The target is a condensation domain-containing protein from an unclassified Streptomyces, possibly a single domain of it.

Target sequence: MVWQVDVDEDLDVDAFRDAWSQVMRRHPILRTSFWGTESNDGYQLVWDDARVPLEVEDWRSRTPEAQQERLQEYLQQDRSKGFDPQDMPQWRLLLVRTADDRHQIVWSAHHAVLDGWSLSLILNDVV

Starting nanobody, numbered sequentially along the chain: QVQLVESGGGSAQPGGSLRLSCAVSGSDSLDGKYGWFRQAPGKQRELVARINVLLATKNYADSVKGRFTISRDNGWNTVYLQSNSLKPEDSAVYYCNVQAADPSTGEKYNYWGQGTQVTVSS

Predicted starting complex, target first:
């Protein structure tokens, strides 16, 4: 999933990482490994801690067209990588600066995370 | 039950400063956005400043950029608005707001404080 974020102050990457660390603490599904999901005998292992799986890039030197091409390349590679059940966590973040006041966030997650936890509900405005 | 209580309002002279506080009680940290709105007599309530919990991003109304700063403590128990270089146009009731959701259940929340008056002399 991809979100565009407009900022009025420079985005502090360390603060962003810390915020996601706190999110992982509040939501155990973000610290859960899924084992045997192909069968009815699957189980879950919840970890007490895990690193925020954050990659950070700066695309401001690229044209809008080149940014879109790089985004599609990233999405293809990310889809091909998938998620190993032994790896922790079962999701990843890409934070990209596309303009001085604009960022994009790419969130990729194992289908079990996506089915049980909706990032869009937190990022969208509450009516 | 979540409660938001504003404090720090009052009177200021042009060019002065006030620090508004919003005490958030009744829950652990909420996933969403914490912010300040204001409403002057005869006008619609407008966004002043907001922090997104997940993104750690801050957004400001154009009319306050460079003069106002939103911040919070580590536990999200208090949200602050440092209001510098105050103008008569900043006179309004200031409201604390939390817009949140539970990403597991889909339940949405929209909490408001009672407001605190800010009055800047003309």
């Amino acid at each position: 999933m991809v979100w565009q974020v407009d900022v009025d102050e420079d985005l502090d990457v360390d603060a962003f990482r810390d915020a996601w660390s706190q999110v992982m603490r509040r939501h155990p599904i973000l610290r859960t490994s899924f084992w045997g999901t192909e069968s009815n005998d699957g189980y879950q292992l919840v970890w007490d801690d895990a690193r925020v799986p954050l990659e950070v890039e700066d695309w401001r030197s690229r044209t809008p067209e080149a940014q879109q091409e790089r985004l599609q390349e990233y999405l293809q590679q990310d889809r091909s990588k998938g998620f190993d059940p032994q790896d922790m966590p079962q999701w990843r973040l890409l934070l990209v600066r596309t303009a001085d006041d604009r960022h994009q966030i790419v969130w990729s997650a194992h289908h079990a995370v996506l089915d049980g936890w909706s990032l869009s509900l937190i990022l969208n405005d509450v009516v | 039950q979540v409660q938001l209580v504003e404090s720090g309002g009052g009177s200021a002279q042009p060019g002065g400063s006030l620090r508004l506080s919003c005490a958030v009680s009744g829950s652990d940290s909420l996933d969403g956005k914490y912010g300040w709105f204001r409403q002057a007599p005869g006008k619609q309530r407008e966004l002043v400043a907001r922090i997104n919990v997940l993104l750690a991003t801050k957004n400001y109304a154009d009319s306050v950029k460079g003069r106002f700063t939103i911040s919070r403590d580590n536990g999200w128990n208090t949200v602050y608005l440092q209001s510098n270089s105050l103008k008569p146009e900043d006179s309004a009731v200031y409201y604390c707001n939390v817009q949140a959701a539970d990403p597991s259940t889909g339940e949405k929340y929209n909490y408001w404080g009672q407001g605190t008056q800010v009055t800047v002399s003309s």

All structures and binding outcomes here are computed, and none has been checked by experiment.

## Variant 1: CDR1 and CDR2

Q: What do D31G, R50E and L55S do to the starting nanobody, the first template?

A: Computed binding goes down sharply, and no reliable pose emerges. In the template, D31 and R50 form salt bridges with target R26 and D125, while L55 nestles among target V5, F16, I105 and L123. Removing one charge, reversing another and shrinking a hydrophobic side chain could each contribute.

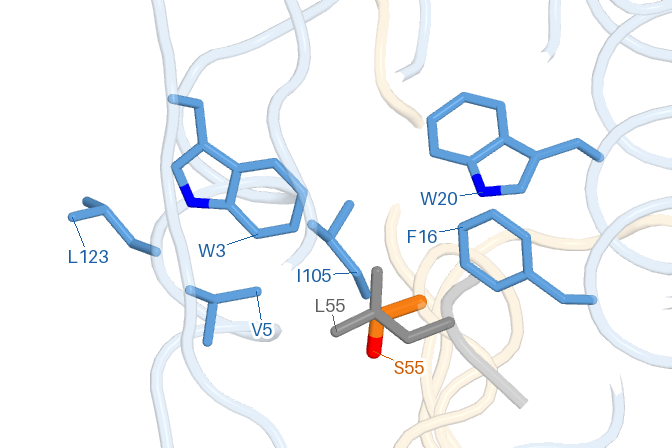
L55S near W3, V5, F16, W20, I105 and L123, with the old side chain gray, the new one orange and target residues blue. Only one of the repeated predictions is pictured each time, with dashes for its possible hydrogen bonds; the text goes by what most predictions agree on, which may be fewer bonds.

## Variant 2: position 58

Q: How does K58N in CDR2 fare?

A: Predicted affinity increases, and this variant becomes the template. K58 makes a backbone hydrogen bond with target D8 and a salt bridge with target E9, whereas the shorter, neutral asparagine only grazes them. Binder R50 also loses its salt bridge, so the contacts do not explain the gain.

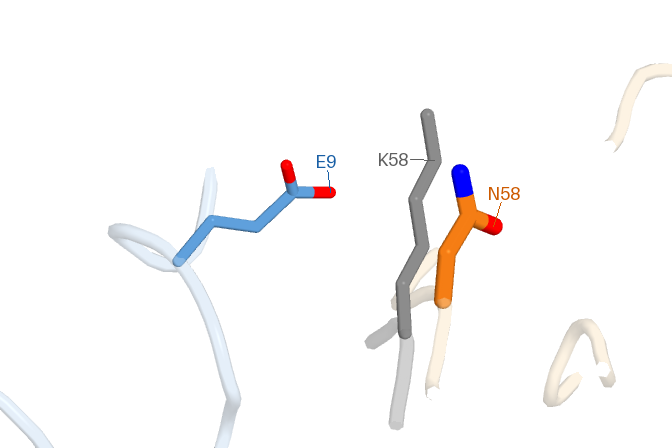
K58N beside target E9.

## Variant 3: three CDR3 positions

Q: What follows from Q99K, P103A and S104T?

A: Predicted binding is reduced. A103 keeps the backbone hydrogen bond with target S118 but loses proline's packing against target H27, W117 and I122. Positions 99 and 104 give up faint contacts, and the pose moves. The missing ring is a plausible cause, though it is not isolated here.

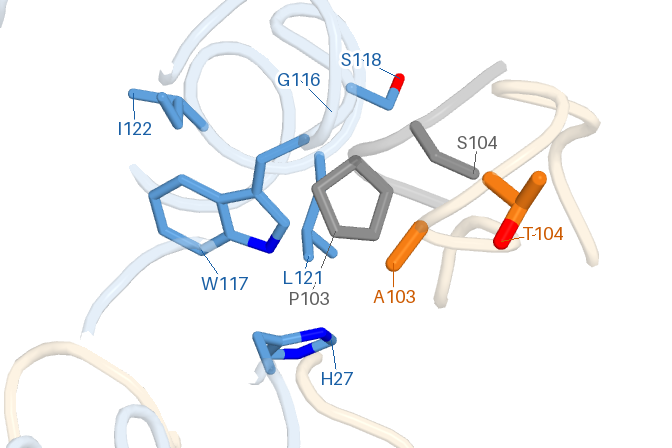
P103A and S104T near target H27, G116, W117, S118 and I122.

## Variant 4: position 101

Q: What is the effect of A101V in CDR3?

A: Computed binding goes down. Alanine rests against target I122, but valine only brushes target L121 and D125. Its branched side chain may fit less easily against this helix.

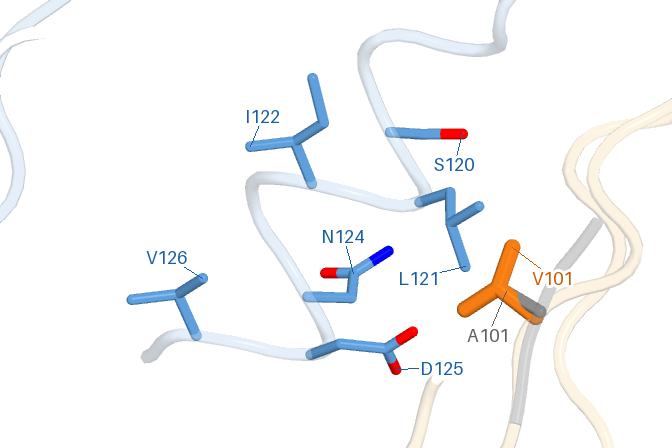
A101V near target L121, I122 and D125.

## Variant 5: CDR1 and CDR3

Q: How do S29L and K33L in CDR1 combine with P103F?

A: The set is predicted to weaken binding. Position 29 still lies against target R26, and position 33 remains marginal. In a shifted pose, F103 meets target H27 and L119 but loses the W117 and I122 packing and the S118 hydrogen bond. Position 103 changes most, which makes it a suspect.

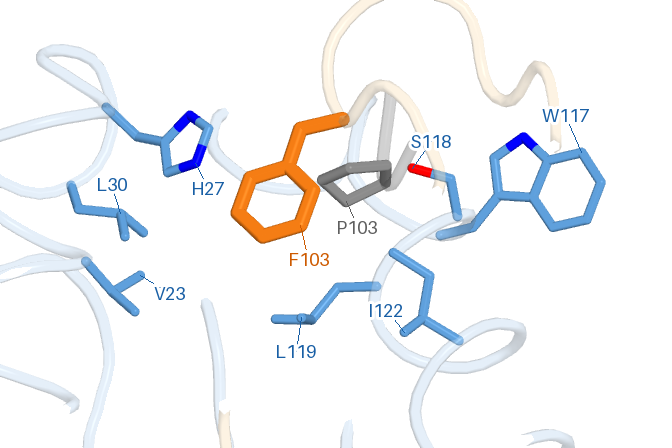
P103F near target H27, W117, S118, L119 and I122.

## Variant 6: position 103

Q: What happens with P103G alone?

A: Predicted affinity decreases steeply. Proline's packing and backbone hydrogen bond give way to glancing contacts with target W117, S118 and I122. Glycine has no side chain and frees the backbone, so proline probably supplies both a fitting surface and a fixed loop shape.

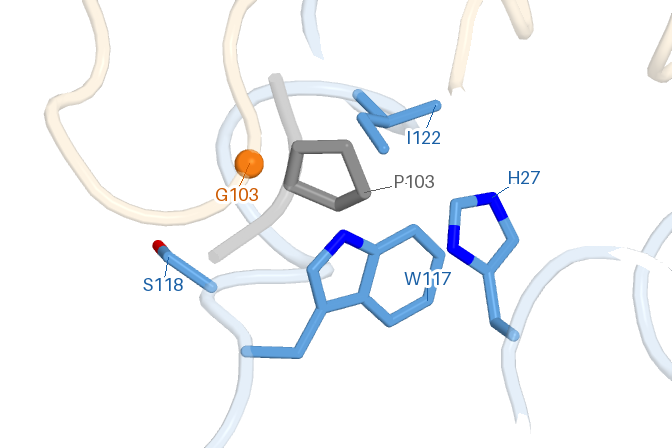
P103G near target H27, W117, S118 and I122.

## Variant 7: position 29

Q: And S29L on its own?

A: Predicted binding is improved, and S29L joins K58N in the template. Both serine and leucine lean on target R26, but leucine may cover more of the arginine's hydrocarbon stem. The loss in variant 5 therefore likely comes from its other substitutions.

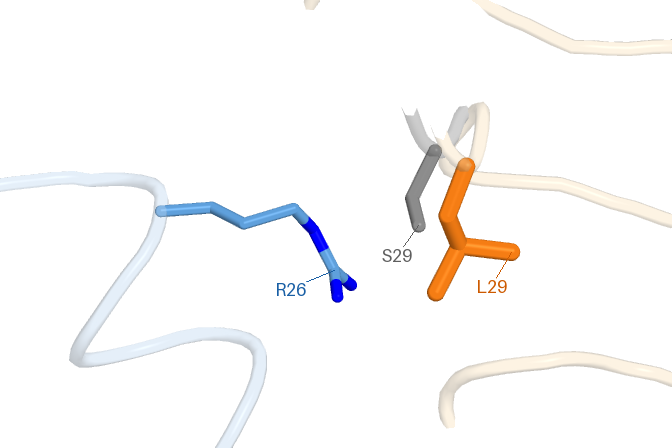
S29L beside target R26.

## Variant 8: CDR2 and CDR3

Q: What do N52S, A101V and S104A do together?

A: Computed binding goes down. V101 adds target I122 to alanine's contact with L121, while positions 52 and 104 lose weak contacts. Binder L55 parts from target F16, and P103 stops packing against target S118. Valine is a possible cause, given variant 4.

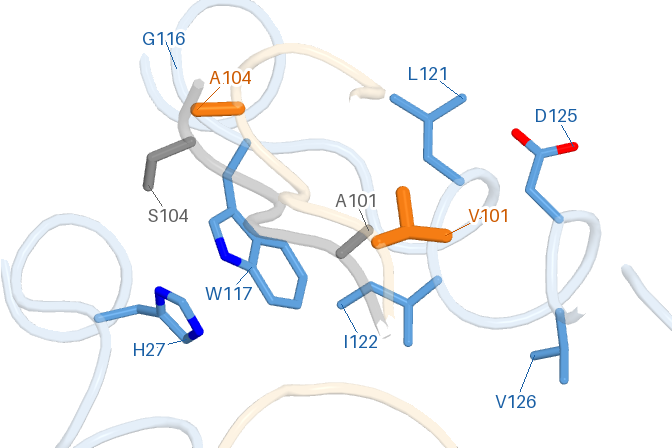
A101V and S104A near target G116, W117, L121 and I122.

## Variant 9: position 99

Q: How does Q99L in CDR3 compare with the template?

A: It is predicted to weaken binding greatly. Glutamine lies against target V126, but leucine finds no lasting partner. The nanobody repositions, breaking the salt bridge from its K33 to target D125 and drawing L55 off target V5 and F16. This position, near an acidic target residue, may prefer a polar side chain.

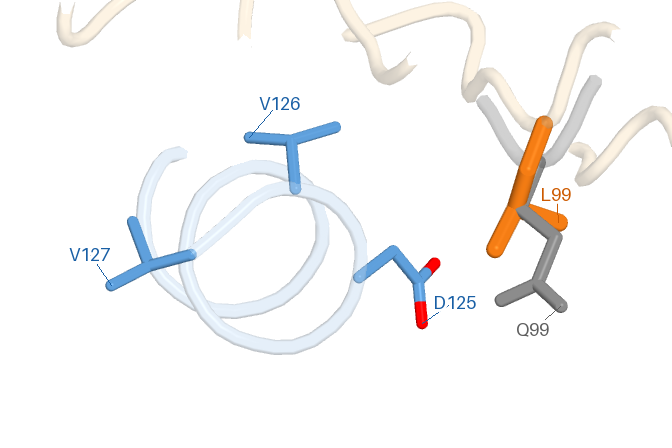
Q99L near target D125, V126 and V127.

## Variant 10: position 101

Q: What does A101V do alone, now that the template carries L29?

A: Predicted affinity decreases. Valine reaches target L121 and I122, where alanine reaches only L121, but binder L55 and T57 change partners in CDR2. Extra bulk here may disturb the fit elsewhere, so an added contact need not be a gain.

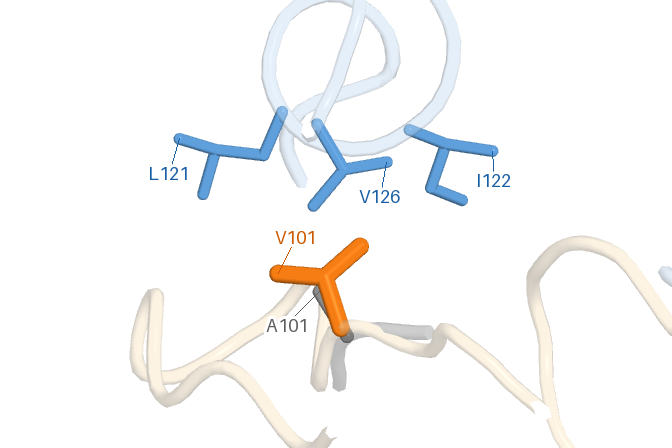
A101V near target L121, I122 and V126.

## Variant 11: CDR1 and CDR3

Q: What comes of L29Q, D31M and N110L?

A: Predicted binding is essentially unchanged, so the template stays. Q29 adds a hydrogen bond to target R26. M31 trades aspartate's R26 salt bridge and H27 hydrogen bond for hydrophobic contact with target V23, while keeping I122. Position 110 has no stable partner either way. The pose moves, and gains and losses may cancel.

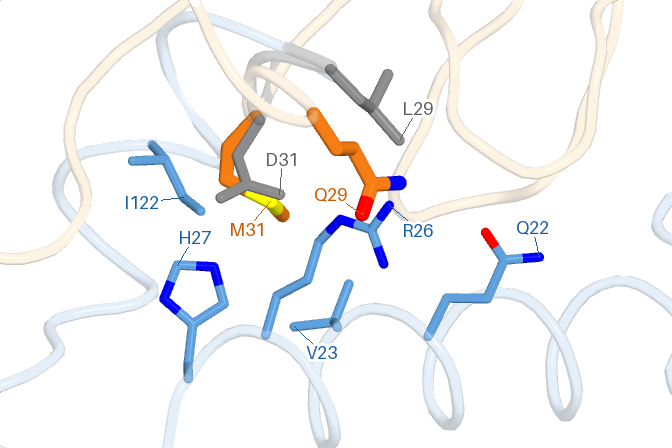
D31M and L29Q near target V23, R26, H27 and I122.

## Variant 12: position 110

Q: What does N110W in CDR3 do?

A: Computed binding drops sharply, leaving no dependable pose. N110 has no lasting hold on the target, so lost contacts cannot explain this. Tryptophan's large ring might crowd the loop or the approach to the target.

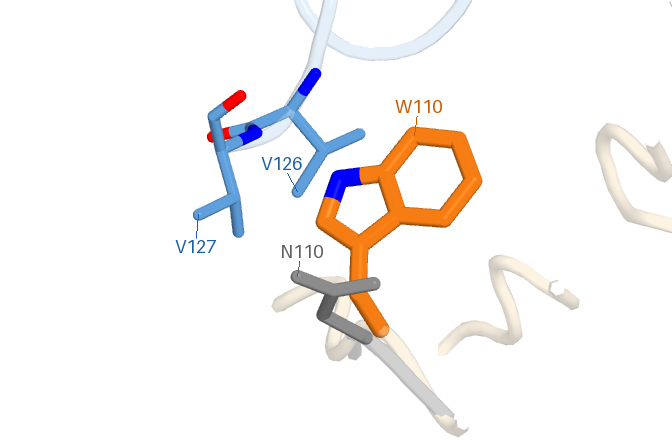
N110W laid onto the template's pose, near target V126 and V127.

## Variant 13: CDR1 and CDR3

Q: How do D31I, Q99K and S104A fare together?

A: They are predicted to strengthen binding, and all three enter the template. I31 gives up aspartate's polar bonds to target R26 and H27 and settles against target V23 and V126, whose nonpolar side chains suit isoleucine. In the shifted pose, binder D28 takes over the R26 salt bridge and N52 hydrogen-bonds to the target V126 backbone. K99 leaves V126 and only skims target D125, and A104 stays peripheral. No single substitution can be credited.

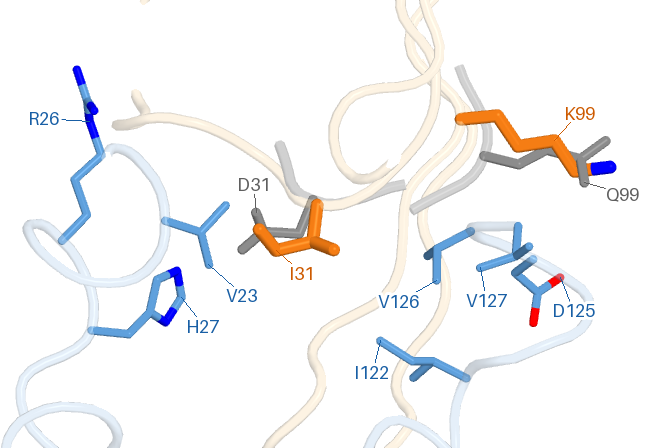
D31I and Q99K near target V23, R26, H27, D125 and V126.

## Variant 14: three CDR3 positions

Q: What is the result of D102N, P103F and K108E?

A: Predicted binding is greatly reduced. As the pose changes, F103 abandons target W117, S118 and I122 for V23, H27, L30 and L114. Reversing the charge at 108 removes the salt bridge with target D125, leaving contact with L121. Either change could matter, while N102 loses only a faint contact.

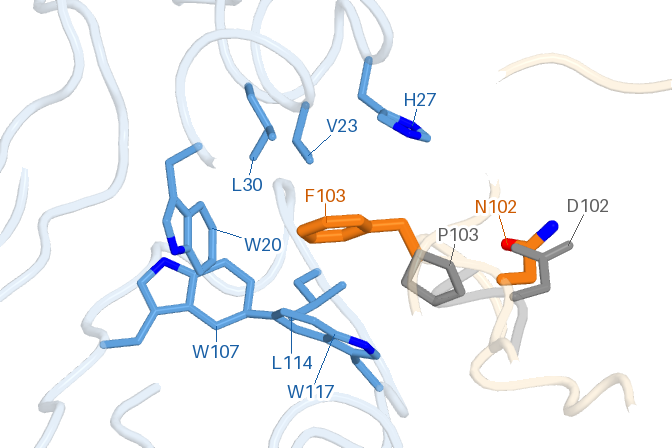
P103F and D102N near target V23, H27, L30, L114 and W117.

## Variant 15: position 55

Q: What about L55Y in CDR2?

A: Predicted affinity decreases. Leucine touches target V127, and tyrosine keeps that contact, adds target W3, V5 and I105, and hydrogen-bonds to W3. These richer contacts do not account for the loss, though the rigid ring may be awkward to accommodate.

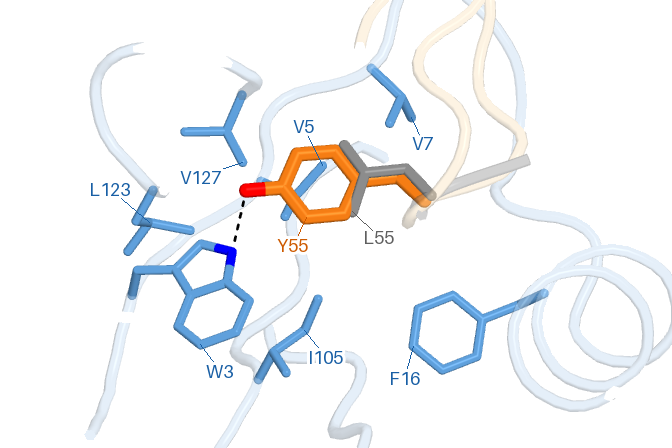
L55Y near target W3, V5, I105 and V127.

## Variant 16: position 102

Q: What does D102N do by itself?

A: Computed binding holds about level, and the template is kept. Aspartate and asparagine both just graze target I122, so the charge seems unimportant. This points to P103F, K108E or both for the loss in variant 14.

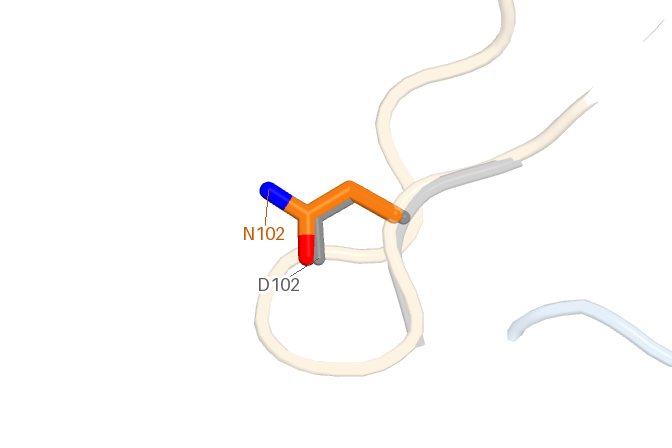
D102N, with no target residue close enough to be drawn.

## Variant 17: CDR2 and CDR3

Q: How do V53M, L55I and D102M perform?

A: Computed binding goes down. M53 extends to target R26, I55 swaps target V127 for W3 and F16, and M102 stays marginal. Meanwhile, binder D28 loses its salt bridge with R26, L29 leaves that arginine, and I31 leaves target V126. Methionine at 53 may displace CDR1, but the substitutions are not tested separately.

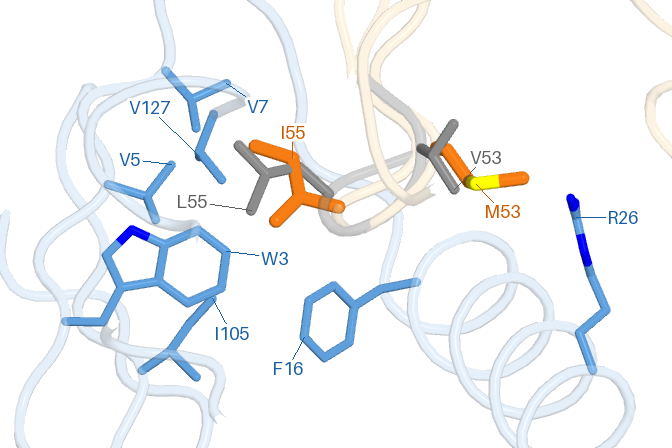
L55I and V53M near target W3, F16, R26 and V127.

## Variant 18: position 103

Q: What is the outcome of P103I?

A: It is predicted to weaken binding severely. Isoleucine contacts target H27 but loses the W117 and I122 packing and the S118 backbone hydrogen bond. Hydrophobicity alone apparently cannot replace proline's shape.

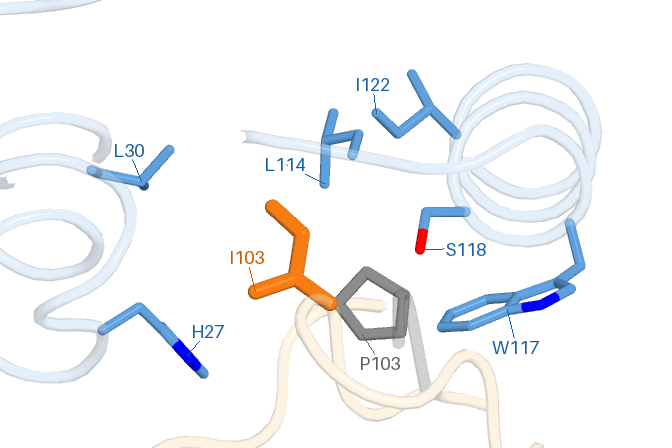
P103I near target H27, W117, S118 and I122.

## What this target wants

The best design is variant 13, carrying S29L, D31I, K58N, Q99K and S104A. Its predicted binding is far stronger than the starting nanobody's, and its interface is modelled with confidence.

Final sequence: QVQLVESGGGSAQPGGSLRLSCAVSGSDLLIGKYGWFRQAPGKQRELVARINVLLATNNYADSVKGRFTISRDNGWNTVYLQSNSLKPEDSAVYYCNVKAADPATGEKYNYWGQGTQVTVSS

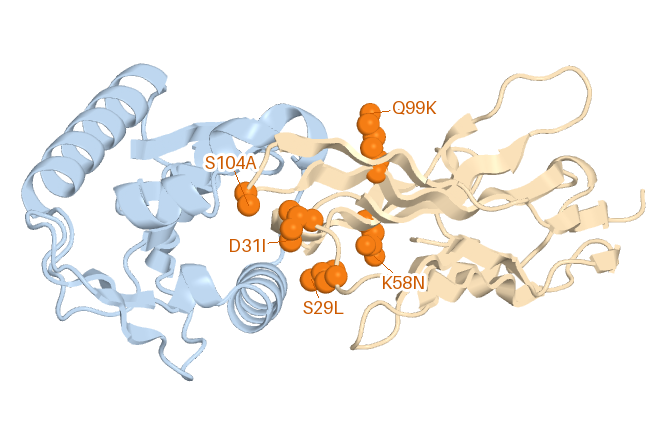
The final complex, with the target pale blue, the binder pale orange and side chains that differ from the start as orange spheres.

The predictions favor a nanobody that fits closely against the target's helices. In CDR3, they favor proline at 103, against target W117 and I122 and backbone-bonded to S118, and a small alanine at 101. K108 supplies a positive partner for target D125.

In CDR1, they favor leucine at 29 beside target R26, which also pairs with binder D28. Isoleucine at 31 suits target V23 and V126, although its benefit appears only in combination.

In CDR2, binder L54 sits against target W20 and V126, L55 against V127, and A56 against A15. Binder N52 hydrogen-bonds to the target V126 backbone, and framework W76 to target Q22. Asparagine is favored over lysine at 58, for unclear reasons.

The predictions argue against replacing P103, and against valine at 101, leucine at 99, tyrosine at 55 and tryptophan at 110. Reversing the charge of R50 or K108 also looks risky, though both are tested only alongside other substitutions.